# Substitutions in a nanobody designed against flavodoxin

The starting design was a 126-residue nanobody (VHH) directed at a flavodoxin from Negativicutes. All structures were computer models, and every effect on binding was predicted by scoring them, not measured.

Target sequence: MAAGCGTSEKKAEKPDAKPAVKTETATKKAEAASSPGGKKILVAYFSRTGEEYNVGVITKGNTAVVADAIADLTGADKFEIKTVKPYPQNYRETTDIAKKELQDNARPKIVGKPENLKDYDTVFLGYPIWWSDLPMAVYTFLESNDFNGKTIIPFCTSAGSYMTGKESRIADHAKGATVLNKGLGLPGRMSQEDPKAVKNEVEKWLKDIGY

Starting nanobody: EVQLVESGGGLVQPGGSLRLSCAASGRSISLLILAWYRQAPGKGRELVAGINFTGITDYADSVKGRFTISRDNAKNTLYLQMNSLRPEDTAVYYCVAKVADPGSDISSDPSDYDYWGQGTLVTVSS

A model of the two together, with the target as the first chain:
Amino acid sequence: MAAGCGTSEKKAEKPDAKPAVKTETATKKAEAASSPGGKKILVAYFSRTGEEYNVGVITKGNTAVVADAIADLTGADKFEIKTVKPYPQNYRETTDIAKKELQDNARPKIVGKPENLKDYDTVFLGYPIWWSDLPMAVYTFLESNDFNGKTIIPFCTSAGSYMTGKESRIADHAKGATVLNKGLGLPGRMSQEDPKAVKNEVEKWLKDIGY
Amino acid sequence: EVQLVESGGGLVQPGGSLRLSCAASGRSISLLILAWYRQAPGKGRELVAGINFTGITDYADSVKGRFTISRDNAKNTLYLQMNSLRPEDTAVYYCVAKVADPGSDISSDPSDYDYWGQGTLVTVSS
Repeated sequence: MAAGCGTSEKKAEKPDAKPAVKTETATKKAEAASSPGGKKILVAYFSRTGEEYNVGVITKGNTAVVADAIADLTGADKFEIKTVKPYPQNYRETTDIAKKELQDNARPKIVGKPENLKDYDTVFLGYPIWWSDLPMAVYTFLESNDFNGKTIIPFCTSAGSYMTGKESRIADHAKGATVLNKGLGLPGRMSQEDPKAVKNEVEKWLKDIGY
Repeated sequence: EVQLVESGGGLVQPGGSLRLSCAASGRSISLLILAWYRQAPGKGRELVAGINFTGITDYADSVKGRFTISRDNAKNTLYLQMNSLRPEDTAVYYCVAKVADPGSDISSDPSDYDYWGQGTLVTVSS
């Protein structure tokens, strides 16, 4: 009885480059979510620390918690979108700056870019909802990198539920990408109050969308 | 502090068009997240379309391409243009609003909206 590699049930890549047969047992499940052909998954996200709505002062941002859960479950590499000029720790000051950036259609300068972006064919894109839109720094990220031929899968945190309608704006700013319109939205306070529930919701969502 | 009054409902044949209006008072709609919800007989309230204070719109899948949400800030009025109407569009339509704040957006959860109009009936029947 051949121990048929433990991965034989996913025989989509009969000429897959590696011996997917076995045990590579431990955590290899995360690798099973990788794109065919060995290309990697990236989680790119913007997340803020400091004083935050309804959760006090936080040292790990609400969106970063969701990004970590995605990376843990998929094996994705991570890239944090950081602005050259940090946002203040004070919540009201930050929301005032965010509103002005939106009104001005600003593109805050960001630090760096993902190395080897060409190697990823799936990008999870994470952000908090700021004034019913993406933070303007996320538009900087989208416009300063080449996403042609890639799939973008959005996820967000917000004060309430649950977002749609950003997929077309993301697509407009990431020319040539396919933007999945089944993204994930979670309450931001869940990241601080129940990170295990965050991981459970992420796992359910990933299964639903095929990861 | 916000009052919403819908108008424009009525009886229309399948394939027809109607335009709903929602007159707002008490606060400028330029500061609101606005939406249309509907409730068909025996069903819950569902999001039809929303528009946030920056003009980004969202639509239920069942109405995409047929309905258009818009607003006129000078008249403090929200609109829903409904084209290619179908019998399943029959419902009471509600204009709803929430004060925009930094972390909120258009929502498919009716409990997220603080202000509701009285509703206007749309009947699509041959």

Residues are numbered sequentially along each chain, not by an antibody scheme.

The nanobody engaged the target through CDR2 and CDR3. In CDR2, Asn52 hydrogen-bonded to the backbone of target Ser132, Phe53 lay against target Trp131 and Ser132, Ile56 met target Arg169, and Asp58 rested on target Thr164 and Gly165. In CDR3, Pro102, Gly103 and Ser104 made backbone hydrogen bonds with target Trp131, Ala159 and Ser132, respectively. Binder Asp105 formed a salt bridge with target Lys166, while binder Ser107 and Asp112 hydrogen-bonded to target Ser161.

Each design below made one substitution in the running best, which was initially this nanobody.

## D58E

With Asp58 in CDR2 lengthened to glutamate, the design underperformed in silico and was set aside. Aspartate had fitted against target Thr164 and Gly165. The extra methylene may have spoiled that close fit, although the variant could not be placed reliably.

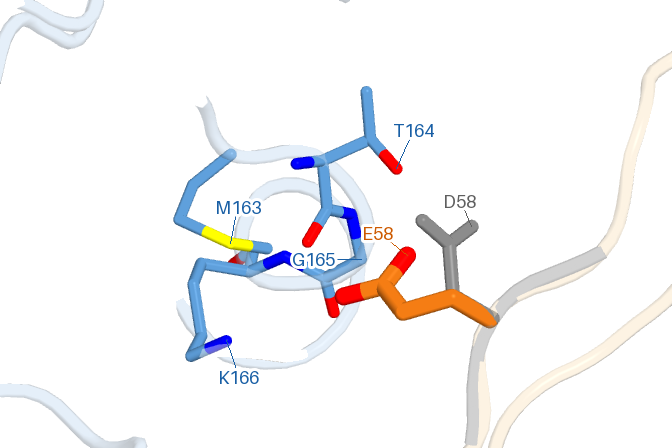
D58E laid onto the earlier pose near target Thr164 and Gly165, with the old side chain gray, the new one orange and target residues blue. The close-ups each come from a single predicted structure, whose polar contacts are dashed; some don't hold up in repeat predictions, and the text doesn't count them.

## P102H

Histidine in place of CDR3 Pro102 was predicted to be neutral, so proline stayed. Both residues touched target Thr95 and Trp131 and made the backbone hydrogen bond with Trp131. Histidine also reached target Trp130 without evident gain, suggesting that the shared contacts mattered more.

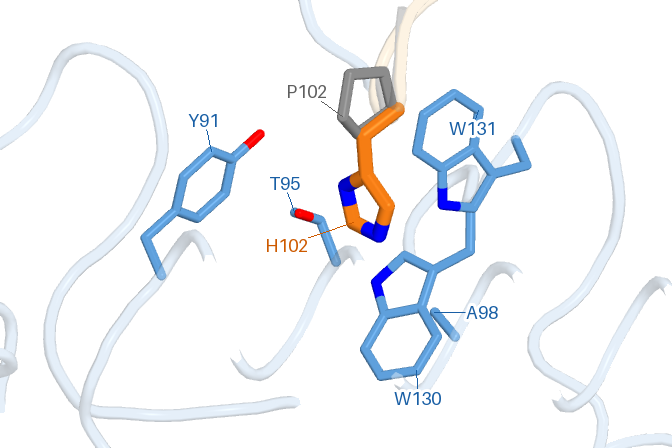
P102H beside target Thr95, Trp130 and Trp131.

## S104H

The modelled interface improved when CDR3 Ser104 became histidine, and this design became the running best. The residue's backbone still hydrogen-bonded to target Ser132, and the new ring lay against target Ala159. Elsewhere, binder Asp58 and Asp112 gained hydrogen bonds to the backbones of target Gly165 and Ser161, respectively. Histidine probably filled space that serine had left open.

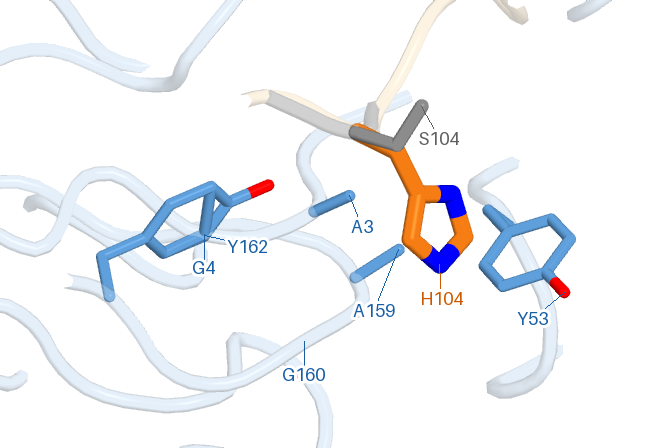
S104H with target Ala159, Gly160 and Tyr162.

## S107Q

Replacing CDR3 Ser107 with glutamine made the modelled interaction much weaker, and serine was kept. Serine had hydrogen-bonded to the backbone of target Ser161. The variant had no dependable pose, but glutamine, though polar, may have been too long to reproduce that bond.

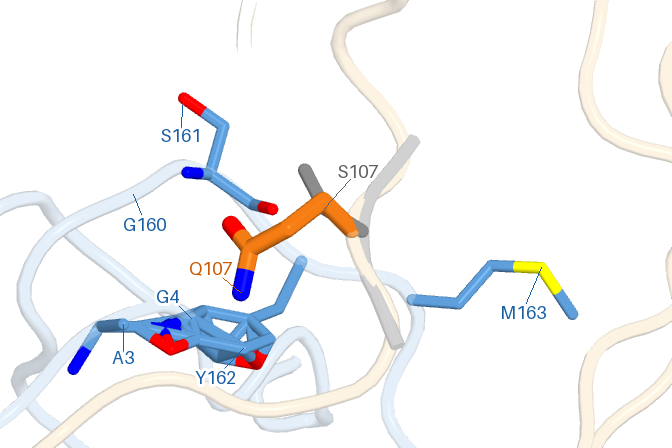
S107Q laid onto the earlier pose near target Ser161, Tyr162 and Met163.

## N52L

Leucine at CDR2 position 52 was far inferior to asparagine by the score and was discarded. Asn52 had nestled against target Ser132 and bonded to its backbone. Leucine is similar in size but lacks the amide, so the lost hydrogen bond was a plausible cause, though the variant's placement was uncertain.

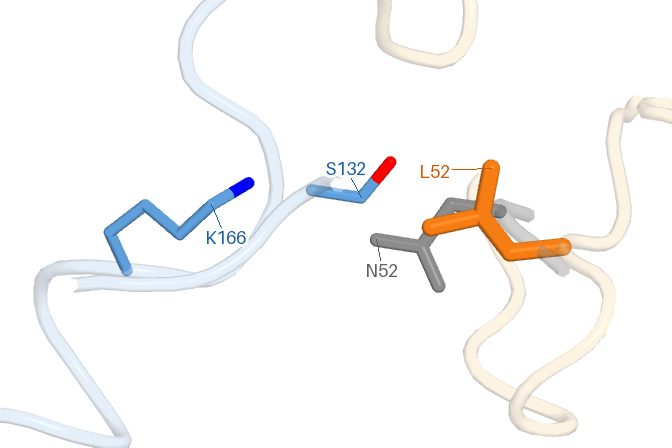
N52L near target Ser132 and Lys166.

## S107L

The modelled interface deteriorated sharply with leucine in place of CDR3 Ser107, leaving the running best unchanged. No convincing pose emerged. Leucine's side chain cannot hydrogen-bond to target Ser161, and the similar result with glutamine suggested that bulk was also a problem.

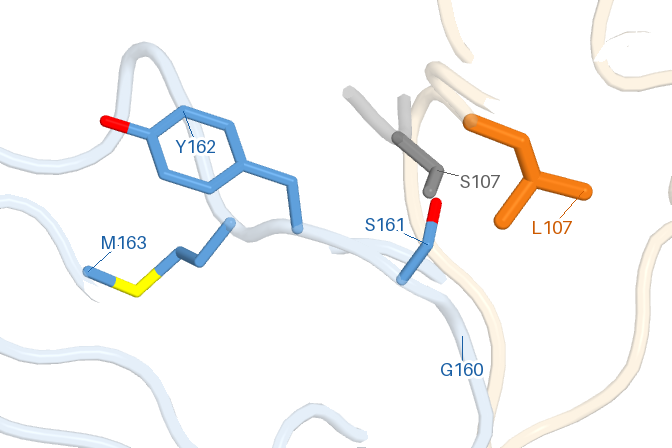
S107L alongside target Gly160 through Met163.

## I56R

Changing CDR2 Ile56 to arginine was predicted to be deleterious and was not carried forward. Isoleucine had leaned on target Arg169. Arginine kept that contact and added a salt bridge to target Asp133, but brought its positive charge close to that of Arg169. The pose shifted, and the hydrogen bonds gained with S104H disappeared. Repulsion and rearrangement apparently outweighed the new ion pair.

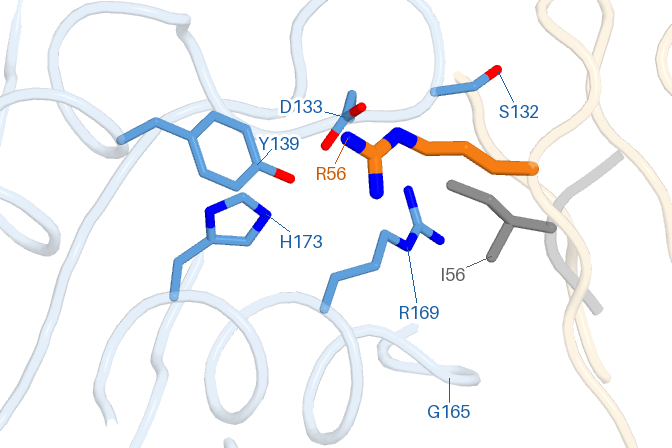
I56R with target Asp133 and Arg169.

## D105L

A design with leucine replacing CDR3 Asp105 underperformed severely in silico and was dropped. Aspartate had touched target Ser132 and Tyr162 and paired with target Lys166. The variant could not be positioned with confidence, but leucine would presumably deprive that lysine of its charged partner.

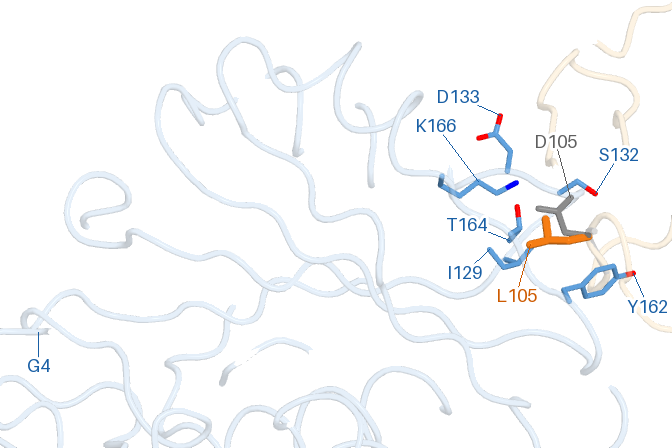
D105L among target Ser132, Tyr162 and Lys166.

## N52Q

Glutamine in place of CDR2 Asn52 was predicted to be strongly deleterious, so asparagine remained. The resulting pose was unreliable. Because glutamine retains the amide, the result suggested that bonding to the backbone of target Ser132 also depended on side-chain length.

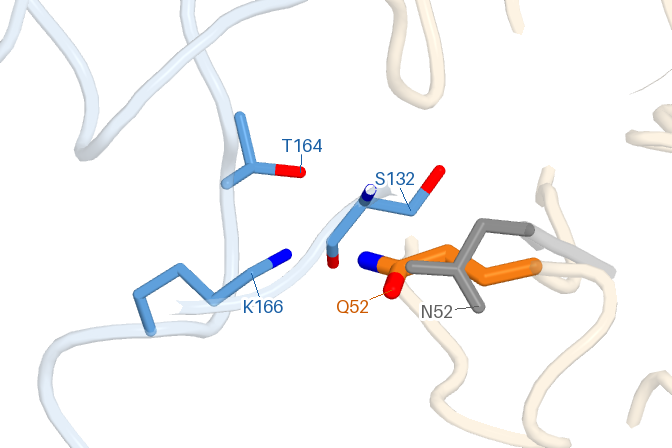
N52Q near target Ser132, Thr164 and Lys166.

## N52F

The modelled interaction became far weaker when Asn52 was changed to phenylalanine, which was also rejected. No trustworthy pose was found. The ring is bulky and cannot replace the hydrogen bond to target Ser132. Taken with leucine and glutamine, it pointed to a need for a side chain both short and polar.

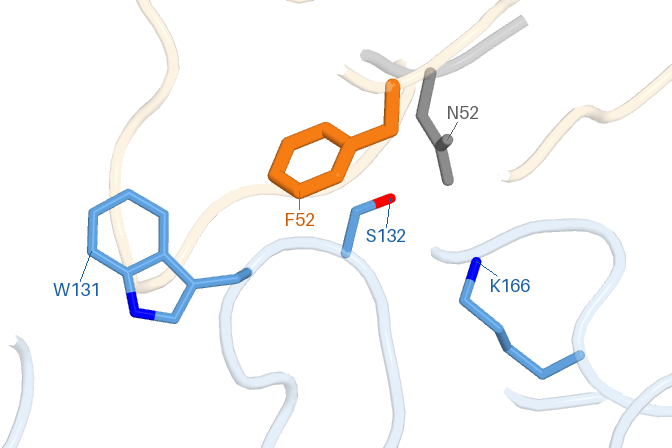
N52F beside target Trp131, Ser132 and Lys166.

## G103Y

Tyrosine at CDR3 position 103 was about level with glycine by the score and was not adopted. It preserved the backbone bond with target Ala159, hydrogen-bonded to target Glu52, and touched target Tyr53 and Tyr91. However, the pose moved and binder Asp112 lost its bond to the backbone of target Ser161. The gains and costs may have cancelled.

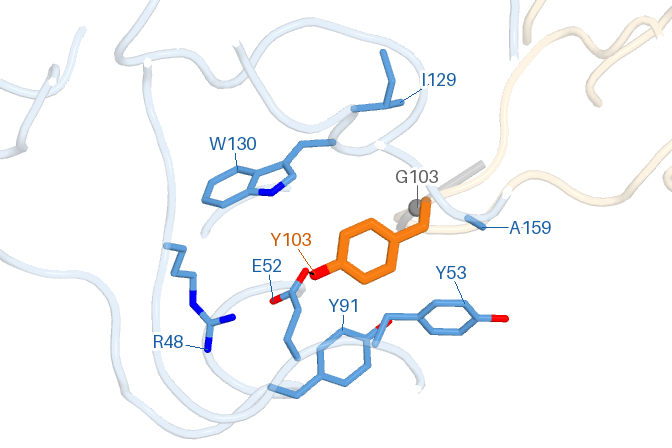
G103Y with target Glu52, Tyr53, Tyr91 and Ala159.

## T54P

With proline replacing CDR2 Thr54, the design outperformed the running best in silico and took its place. Threonine had only grazed target Leu102 and Trp131, whereas proline sat against target Leu102 and Ser132. Binder Phe53 exchanged its contact with target Ser132 for target Lys99 and Leu102, while the hydrogen bonds gained with S104H were lost. Better nonpolar packing on the target helix, and perhaps a stiffer loop, seemed to more than compensate.

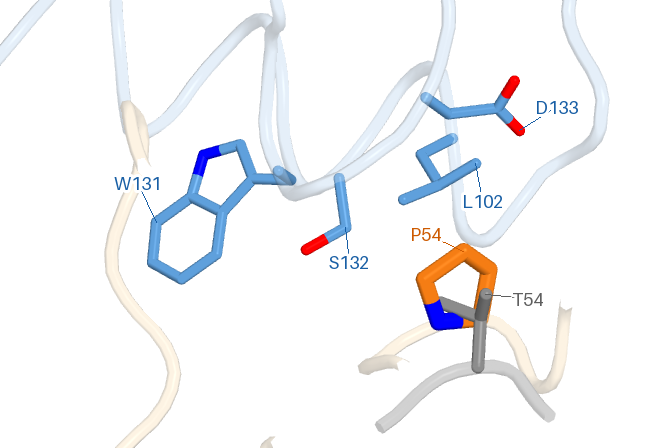
T54P near target Leu102, Trp131 and Ser132.

## D105S

Changing CDR3 Asp105 to serine, in a nanobody now carrying S104H and T54P, made the modelled interface deteriorate greatly. Aspartate was retained. The variant's pose was uncertain, but a small polar group was apparently no replacement for the salt bridge to target Lys166.

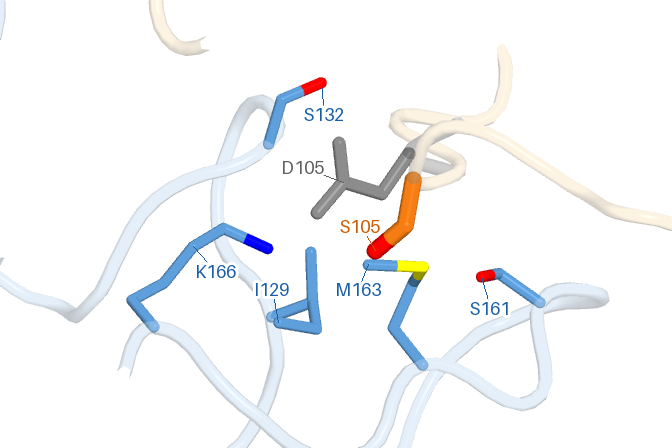
D105S laid onto the earlier pose near target Ser132 and Lys166.

## F53Y

Converting CDR2 Phe53 to tyrosine was predicted to be beneficial, and the substitution joined the running best. The ring stayed against target Leu102 and Trp131 but no longer touched target Lys99, while binder Asp58 gained contact with target Gly165. No hydrogen bond appeared for the new hydroxyl, so the contacts did not clearly explain the gain.

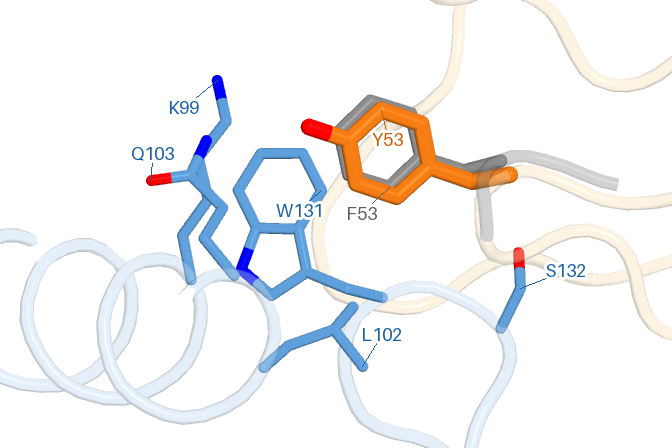
F53Y with target Lys99, Leu102 and Trp131.

## I56R with F53Y, T54P and S104H

Arginine at CDR2 position 56, tried in the updated loop, was inferior by the score, and isoleucine stayed. Ile56 had contacted target Lys166 and Arg169. Arginine met only Arg169, this time without a salt bridge, and binder Pro54 lost contact with target Asp133. Like charges lay close together in both I56R designs, making repulsion a likely common cause.

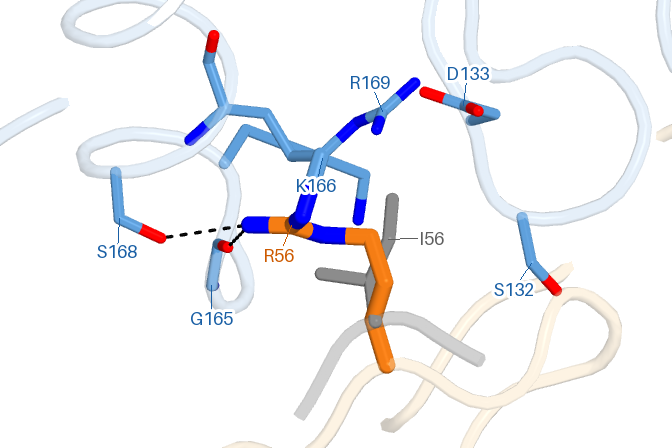
I56R near target Asp133, Lys166 and Arg169.

## D105A

Trimming CDR3 Asp105 to alanine left the modelled interaction much weaker, and the change was discarded. No reliable pose was obtained. Leucine, serine and alanine differ in size and polarity, but none can form the salt bridge with target Lys166, which implicated the missing charge.

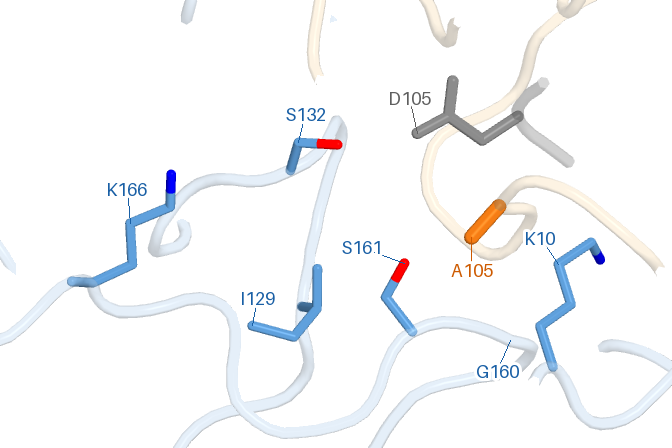
D105A beside target Ser132 and Lys166.

## D58P

Proline in place of CDR2 Asp58 made little difference in silico, and the running best stood. Aspartate had touched target Met163 and Gly165 and bonded to the Gly165 backbone, whereas proline kept only the Met163 contact. Given the earlier glutamate result, compactness may have mattered more here than charge or hydrogen bonding.

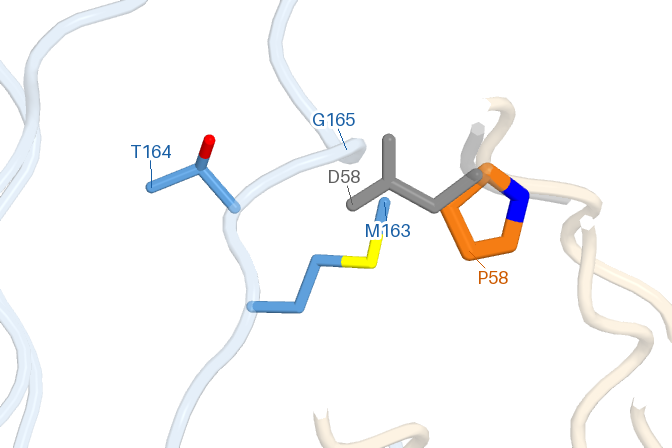
D58P with target Met163, Thr164 and Gly165.

## The final design: F53Y, T54P and S104H

The best design overall combined S104H, T54P and F53Y. It was far superior to the starting nanobody by the score, and its interface was predicted with confidence.

Final nanobody: EVQLVESGGGLVQPGGSLRLSCAASGRSISLLILAWYRQAPGKGRELVAGINYPGITDYADSVKGRFTISRDNAKNTLYLQMNSLRPEDTAVYYCVAKVADPGHDISSDPSDYDYWGQGTLVTVSS

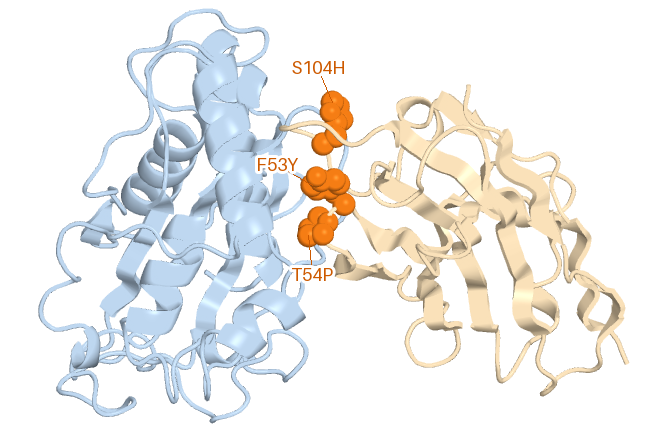
The final complex, with the target pale blue, the binder pale orange and the side chains changed by F53Y, T54P and S104H as orange spheres.

## What this target wants from a binder

The predictions favor a binder that hydrogen-bonds to the backbone of the target loops around Ser132 and from Ala159 to Gly165. In the final design, binder residues 102 to 104 and Ile106 did so through their own backbones. The most sensitive binder side chains tested were Asn52, Asp105 and Ser107. These positions appear to need, respectively, a short amide for target Ser132, a negative charge for target Lys166 and a small hydroxyl-bearing residue for target Ser161.

Around this polar core, the models favor close packing: binder Tyr53 against target Leu102 and Trp131, binder Pro54 against target Leu102 and Ser132, and binder His104 against target Ala159. They also prefer uncharged isoleucine to arginine at binder position 56, and a compact residue at 58.

The predictions argue against removing the charge at binder position 105, putting longer or nonpolar side chains at 52 or 107, and placing a positive charge beside target Arg169. Larger rings at binder positions 102 and 103 were tolerated, but their additional contacts brought no predicted benefit.